# Fitting a nanobody to a GGDEF domain-containing protein

A surface rich in small polar side chains poses an awkward problem: it offers little hydrophobic area, and each polar group that a binder covers needs compensation for the water it gives up. The site studied here, on a GGDEF domain-containing protein from Nitrobacteraceae, mixed such groups with charged residues and a few nonpolar ones across helices and loops.

Target sequence, possibly one domain of the full protein: MNDLHTWLSQQHHGLRTFRTFQQKLETLGRDDPAQRGLCRLLSGLVGSYVEAFDEAPLPVEVADGAYHRLLTLVASIDLNADADRRIADINRVAESRLWQ

Starting nanobody: QVQLVESGGGLVQAGGSLRLSCAASGFTVSGYFMGWYRQAPGKQRELVAAIYPGGSITYADFVEGRFTISRGNAKNTVYLQMNSLSVEDTAVYYCATVPIDSYGYYDMYWGQGTQVTVSS

Structure prediction before any mutation:
């Protein structure tokens, strides 16, 4: 997950970045059972955003906001934390929205 | 309140070194994401190096082993040691963090930045 955050931080804010990030999450979740649940939740969050704006106008302010929300959310996750923090991180992802 | 204050920037010749400091207050640096970002004029802000809440470290590909991020817990400070600097490293360098409060609220906080200028 941390390498995905670093990759994301170097990308443009367009919808293609989110599609690529979703593909990377699917690969990571397939290859690492310890992160599989988290990757599936994040993939769903990113997928909702991609579907909402696929073949639709994407204002710059919405794209910038979504990029920074995703970047901030992923930076907040502690993969080495105890169970209470791991549950809190998962709930924070589940409650998140990338736009509005 | 969360505050981040960067220092240690300046003018340096190509091939030279600088050490940046980010003094933090309002939270403990060891518990949260700490990142160094940079922004050159007309460019997007980009991650340089990060320490994640669990203590793992990442570097952007362009760092190529030249920079080292570390933290001094006694001083509640994060450092960026920058070696073998080139003109392409010229930018404003920012420290950033994502603390989480007791209610679960979180946001990204930024320092004011410190200018690094690398001359030929």
């Amino acid at each position: 997950m941390n390498d995905l955050h670093t990759w994301l931080s170097q990308q443009h804010h367009g919808l293609r970045t989110f599609r690529t990030f979703q593909q990377k999450l699917e690969t990571l979740g397939r290859d690492d059972p310890a992160q599989r649940g988290l990757c599936r939740l994040l993939s769903g969050l990113v997928g909702s955003y991609v579907e909402a704006f696929d073949e639709a106008p994407l204002p710059v302010e919405v794209a910038d906001g979504a990029y920074h929300r995703l970047l901030t959310l992923v930076a907040s996750i502690d993969l080495n934390a105890d169970a209470d923090r791991r549950i809190a991180d998962i709930n924070r992802v589940a409650e998140s929205r990338l736009w509005q | 309140q969360v505050q981040l204050v960067e220092s240690g920037g300046g003018l340096v010749q190509a091939g030279g070194s600088l050490r940046l400091s980010c003094a933090a207050s309002g939270f403990t640096v060891s518990g949260y994401f700490m990142g160094w970002y940079r922004q050159a004029p007309g460019k997007q802000r980009e991650l340089v190096a990060a320490i994640y809440p669990g203590g793992s470290i990442t570097y952007a590909d362009f760092v190529e082993g030249r920079f080292t991020i570390s933290r001094g817990n006694a001083k509640n400070t994060v450092y960026l040691q920058m070696n073998s600097l080139s003109v392409e490293d010229t930018a404003v360098y920012y420290c950033a963090t994502v603390p989480i409060d007791s209610y679960g609220y979180y946001d990204m906080y930024w320092g004011q930045g410190t200018q690094v200028t690398v001359s030929s």

All structures were computer models, and their effects on binding were predicted, not measured. Residues are numbered sequentially along each chain, without an antibody numbering scheme. Each candidate carried one or two swaps in the nanobody and was compared with the working design, the best one up to that point.

## CDR1 and CDR2 at the target's N-terminal end

The first candidate, F33->V + T58->Q, was predicted to diminish binding greatly. In the starting design, F33 in CDR1 rested against target H5 and A75, while T58 in CDR2 touched target N2 and hydrogen-bonded to target T6. The candidate could not be placed reliably on the target, so its contacts were unknown. Valine may have been too short to span what the ring had covered, and glutamine too long for threonine's hydrogen bond, but the two effects could not be separated.

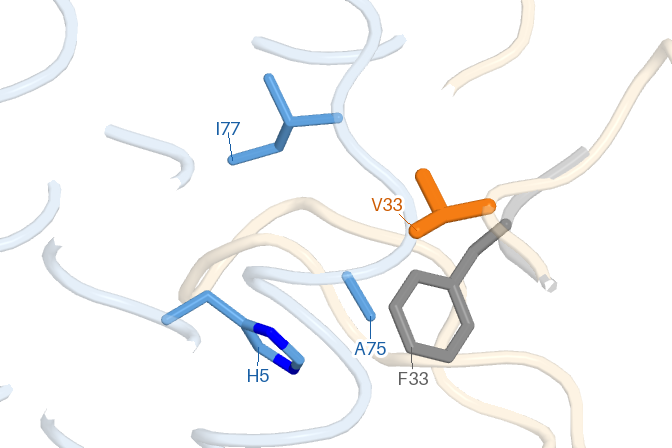
F33->V overlaid on the earlier design's pose, with the old side chain in gray, the new one in orange and target H5, A75 and I77 in blue. Dashes in these pictures mark polar contacts in a single prediction; the description keeps to bonds found in a majority of the models.

Y52->H, in CDR2, also sharply diminished predicted binding. The tyrosine had lain against target N2 and H5 and formed hydrogen bonds with the target's N2 backbone, H5 and T6. Histidine is aromatic and polar too, but its shorter reach probably could not serve the same partners. No dependable binding geometry emerged to confirm this.

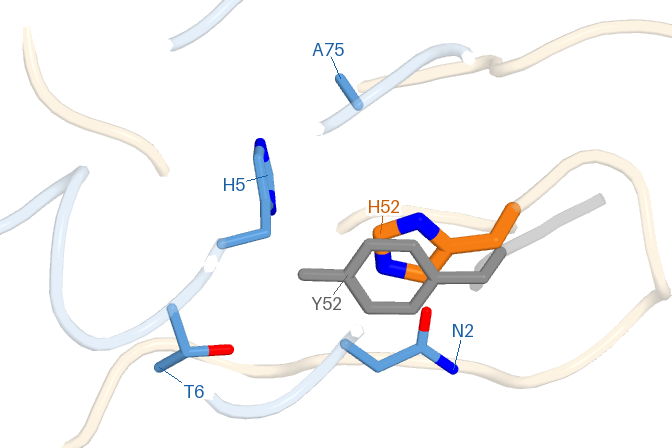
Y52->H with target N2, H5, T6 and A75.

With Y52->T + T58->I, predicted binding again diminished steeply. Threonine kept a hydroxyl at position 52 but held it much nearer the backbone, and isoleucine removed the hydroxyl that position 58 had offered to target T6. The model's placement was uncertain, although disturbing both partners of that target threonine was a plausible cost.

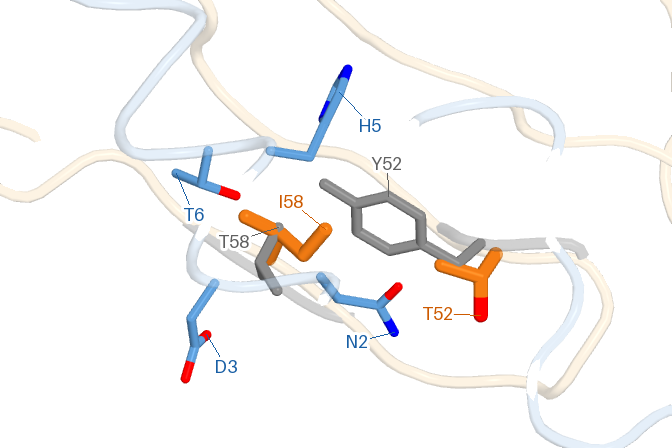
Y52->T + T58->I superimposed on the earlier pose, beside target N2, D3, H5 and T6.

## The tip of CDR2 and the facing target loop

G54->R was predicted to diminish binding. Glycine had used its backbone to hydrogen-bond with D78 in a target loop. An arginine near an aspartate might suggest a salt bridge, yet no trustworthy pose supported one. The long side chain may instead have hindered the close approach of the two loops.

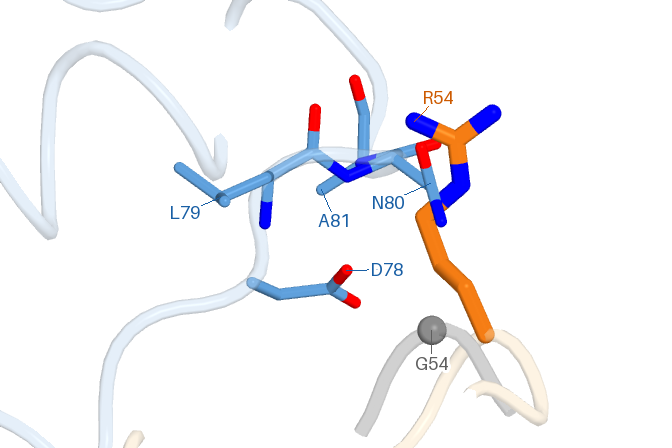
G54->R on the earlier pose, with target D78, L79, N80 and A81.

The pair G54->F + I100->V diminished predicted binding by a wide margin. It put a bulky ring where glycine had met target D78, and it shortened a CDR3 side chain that had only grazed target S76, R85 and R92. Crowding at position 54 was a reasonable guess, but with two swaps and an unsettled pose, neither could be assigned the loss.

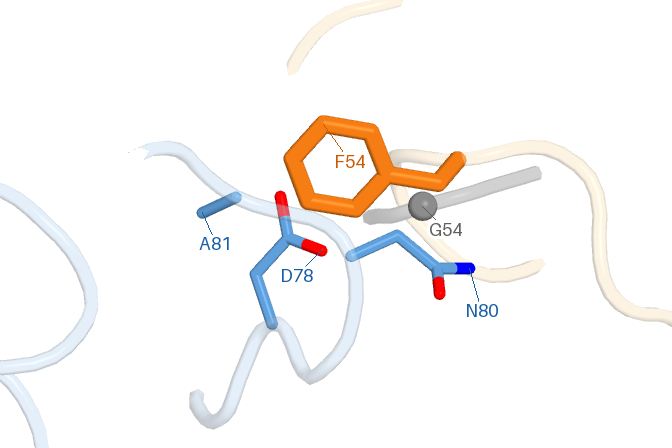
G54->F overlaid on the earlier pose, near target D78, N80 and A81.

Next came G54->N, which was predicted to diminish binding severely. Asparagine can donate and accept hydrogen bonds, but the model gave no reliable sign that it preserved or replaced the bond to target D78. It fared worse than the larger arginine, so size alone was an incomplete explanation. Side-chain shape or backbone preference may also have mattered.

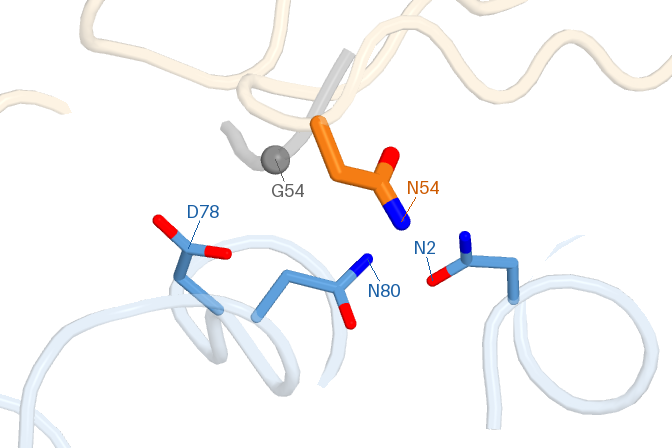
G54->N with target N2, D78 and N80.

For G54->K + Y59->I, the prediction was diminished binding. Lysine brought another long, positive side chain to the position facing target D78, and isoleucine replaced a CDR2 tyrosine that had only brushed target T6. The new contacts could not be established. The result resembled that for arginine, though the second swap may have contributed.

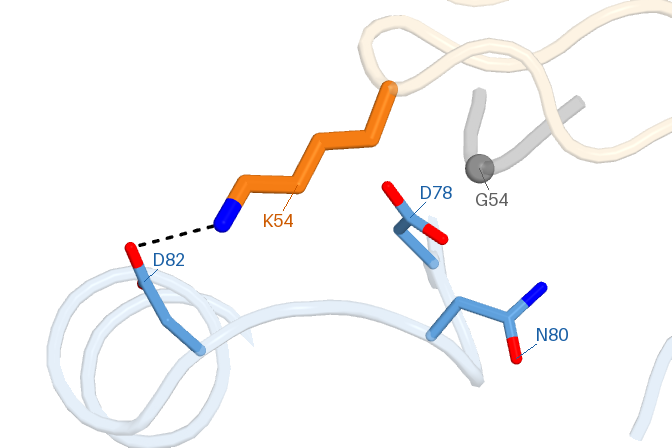
G54->K with target D78, N80 and D82.

S56->K + I100->L was likewise predicted to diminish binding. The small CDR2 serine had hydrogen-bonded to target N2, and I100 had sat at the edge of contact with target S76, R85 and R92. Lysine may have lost that bond, or leucine's different branching may have fitted less well; the pose was too uncertain to tell. The starting nanobody remained the working design.

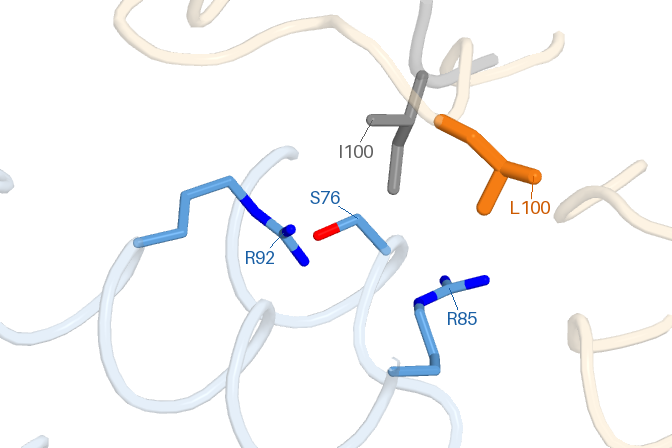
I100->L with target S76, R85 and R92.

## CDR1 and the rim of the interface

G31->D, in CDR1, was predicted to boost binding greatly, and this candidate became the working design. Like the glycine before it, the aspartate made only glancing contact with target R85. Elsewhere, binder M108 gained contact with target L71, and binder S56 lost its hydrogen bond to target N2. Attraction between the new negative charge and the target arginine may have helped, but the contacts did not explain so large a gain.

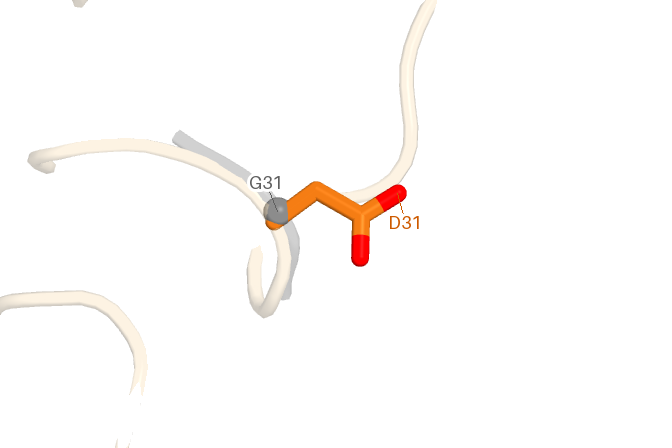
G31->D, with no target residue near enough to be drawn.

On that background, F33->Y + Y59->I heavily diminished predicted binding. Tyrosine added a hydroxyl to the ring lying against target H5 and A75, and position 59 again lost the side chain that skimmed target T6. A hydroxyl is costly in a snug contact if it finds neither room nor a partner. That reading stayed tentative, because no reliable pose emerged and Y59->I had not been tested alone.

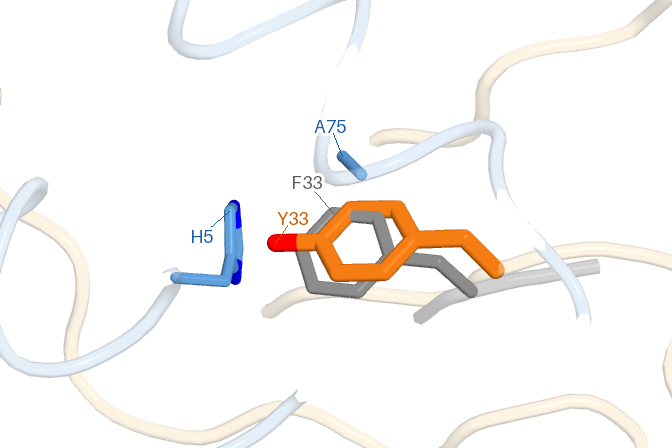
F33->Y with target H5 and A75.

The candidate carrying S56->N + I100->V was predicted to boost binding, and both swaps were carried forward. S56 had by now been only marginally in touch with target N2 and N80, whereas the longer asparagine made a hydrogen bond to target N2. Valine, although smaller than isoleucine, settled against target S76, R85 and R92, perhaps because CDR3 could sit closer.

The backbone of binder D61 also gained a hydrogen bond to target Q10, and binder Y106 reached target S76, while binder M108 lost contact with target L71. Both swapped positions gained contacts, so neither could claim the improvement alone.

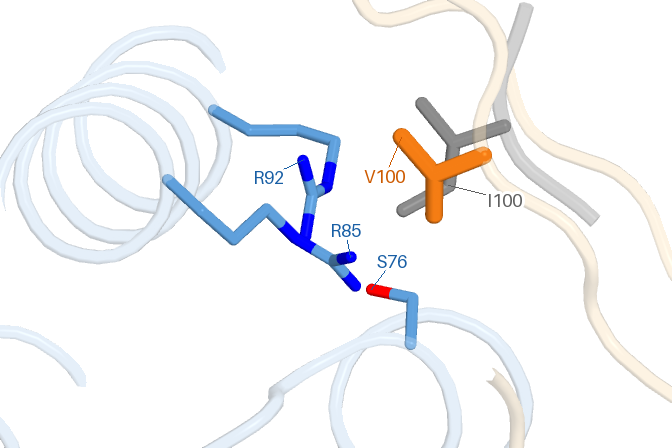
I100->V with target S76, R85 and R92.

## The aromatic side chains and their neighbors

G54->R + Y106->W was predicted to diminish binding markedly. In the working design, G54 lay just within reach of target N80, and Y106 in CDR3 spread across target T72, L73, S76 and R92. Tryptophan's wider ring may have fitted that surface poorly, though the candidate could not be positioned with confidence. Arginine at position 54 had already been unfavorable alone, so the loss could not be pinned on tryptophan.

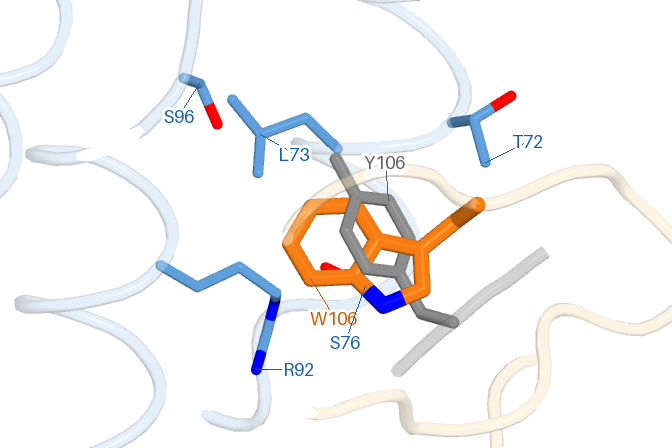
Y106->W superimposed on the earlier pose, with target T72, L73, S76, R92 and S96.

Predicted binding diminished sharply with V98->L + Y106->A, both in CDR3. Leucine touched the same target residues as valine had: T72, A75 and S76. Alanine, however, gave up the tyrosine's contacts with target L73 and R92 and barely reached target T72 and S76. This pointed to the missing ring as the likelier cause, without clearing leucine.

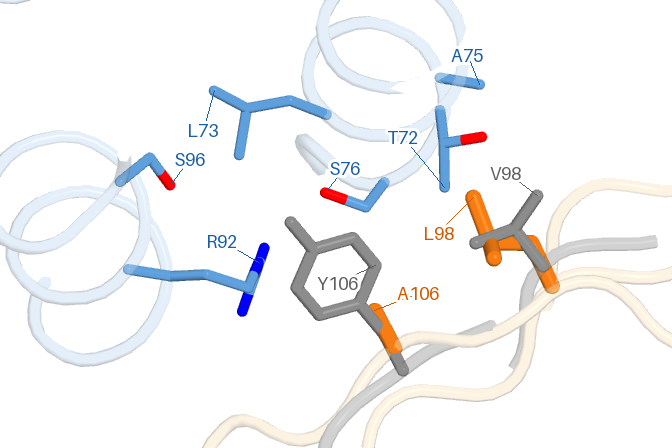
V98->L + Y106->A with target T72, L73, A75, S76, R92 and S96.

Y52->F + N56->L was predicted to diminish binding substantially. Y52 had been hydrogen-bonding to the target's N2 backbone, H5 and T6, and N56 to target N2. The replacements roughly preserved shape but removed the polar groups, and they yielded no credible pose. This part of the target therefore seemed to need hydrogen-bonding partners, though each swap's share was unknown.

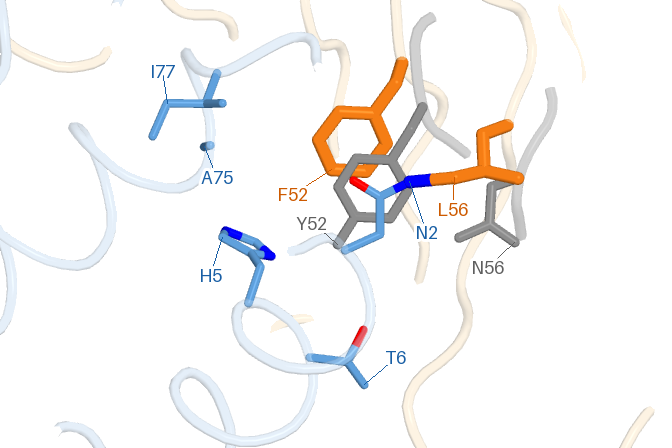
Y52->F + N56->L with target N2, H5, T6, A75 and I77.

Combining F33->H + D107->Y greatly diminished predicted binding as well. Histidine offered a smaller, more polar ring to target H5 and A75, while tyrosine replaced a CDR3 aspartate that had scarcely met target T72. The resulting contacts were unresolved. Every candidate that replaced F33 had fared badly, suggesting a preference for a plain nonpolar ring, but each had also carried a second swap.

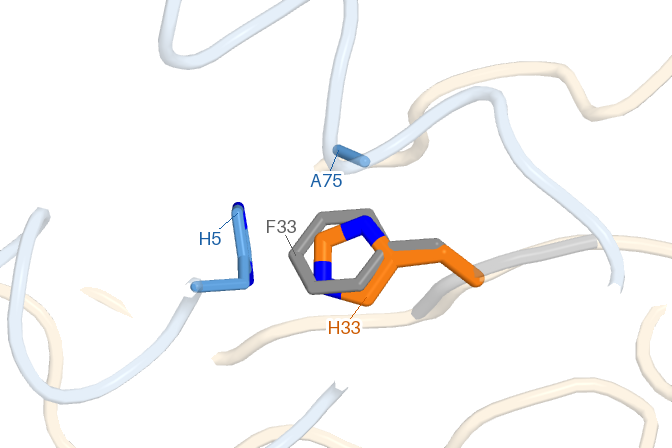
F33->H on the earlier pose, beside target H5 and A75.

## CDR2 between target N2 and N80

G54->S + N56->R was predicted to boost binding, and the pair entered the working design. Where glycine had only brushed target N80, serine nestled against it and hydrogen-bonded to target D78 through both backbone and side chain. Its short hydroxyl group suits a nearby carboxylate, and it may have fitted where the larger replacements could not. Arginine exchanged asparagine's hydrogen bond for packing against target N2 and N80.

The changes extended well beyond CDR2. New hydrogen bonds joined the backbone of binder D31 to target R85, framework Y37 to target H5, and framework Q44 to the backbone of target S9. Meanwhile, binder L47 stopped packing against target S9, and binder Y52 lost its bonds to the target's N2 backbone and T6. The gain could be credited only to the two swaps together.

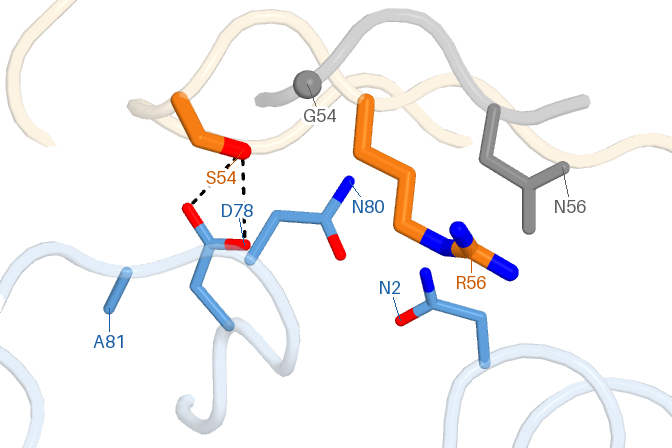
G54->S + N56->R with target N2, D78, N80 and A81.

## CDR3 around target R92

Y106->P was predicted to diminish binding strongly. The tyrosine had covered target T72, L73 and R92 and, in this working design, hydrogen-bonded to target S96. Proline kept those packing partners and added target S76, but it could not make the hydrogen bond. Binder Q44 also lost a hydrogen bond to target H13, and binder M108 lost a contact it had regained with target L71. Proline's constrained backbone may have altered the loop, so touching the same residues need not have meant an equally good fit.

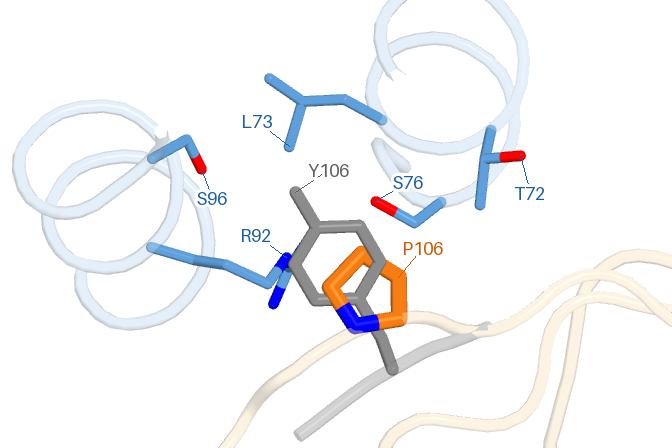
Y106->P with target T72, L73, S76, R92 and S96.

With V100->D, predicted binding diminished drastically. Valine had leaned against target R92, and the aspartate candidate found no convincing placement despite its complementary charge. Arginine has a hydrocarbon stretch as well as a charged tip, so nonpolar packing may have been worth more here than a carboxylate that had to shed its water.

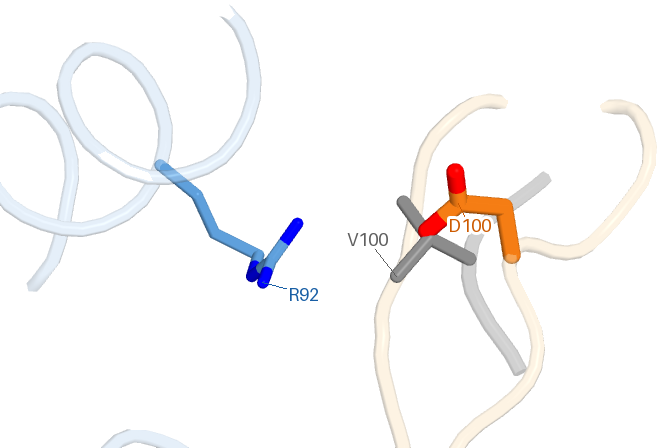
V100->D with target R92.

Y106->A, on its own, was predicted to diminish binding greatly. Alanine lost target L73 and the hydrogen bond to target S96, and made only faint contact with target T72, S76 and R92. Binder V98 also came away from target T72. Removing the tyrosine side chain was thus enough for a large predicted loss, which supported the earlier reading of V98->L + Y106->A.

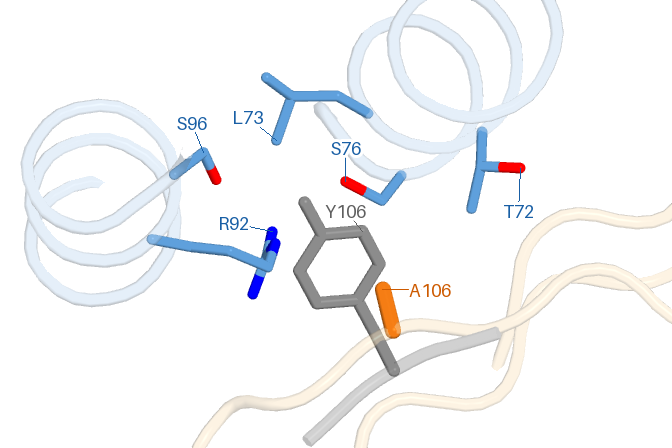
Y106->A with target T72, L73, S76, R92 and S96.

## The whole interface

The best design overall was the one produced by G54->S + N56->R. Relative to the start, it carried G31->D + G54->S + S56->R + I100->V. Together these were predicted to boost binding greatly, and the interface was modelled with confidence.

Final nanobody: QVQLVESGGGLVQAGGSLRLSCAASGFTVSDYFMGWYRQAPGKQRELVAAIYPSGRITYADFVEGRFTISRGNAKNTVYLQMNSLSVEDTAVYYCATVPVDSYGYYDMYWGQGTQVTVSS

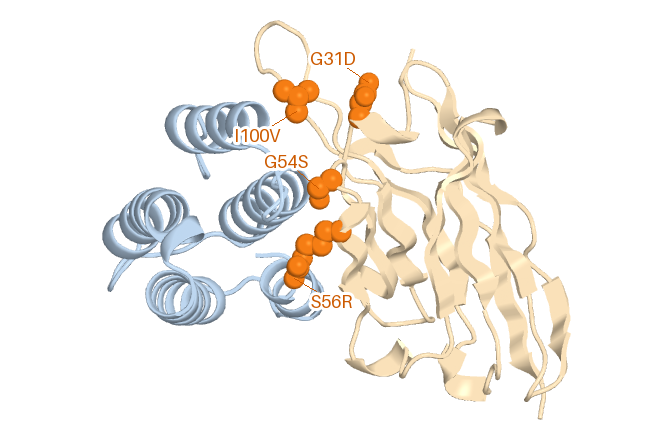
The final complex, with the target in pale blue, the binder in pale orange and the side chains that differ from the start as orange spheres.

The predictions favored an interface carried by three aromatic binder residues. F33 supplied a nonpolar ring against target H5 and A75. Y52 lay against target N2 and D78 and hydrogen-bonded to target H5, while Y106 covered target T72, L73 and R92 and bonded to target S96. Single swaps supported the importance of both tyrosines, whereas the case for F33 rested on paired swaps. Binder V98, V100 and M108 added nonpolar packing on the target helices, and framework Y37, Q44 and L47 extended the contact along the target's N-terminal stretch.

Around these anchors, the models preferred aspartate at binder position 31 near target R85, the only gain isolated to one swap. They also favored a small hydroxyl side chain at 54 facing target D78, paired with arginine at 56, and a compact nonpolar residue at 100. They argued against shrinking the anchoring rings, stripping the polar groups from 52 and 56 together, placing side chains larger than serine at 54, and introducing a charge at 54 or 100 merely because the target had an opposite one nearby.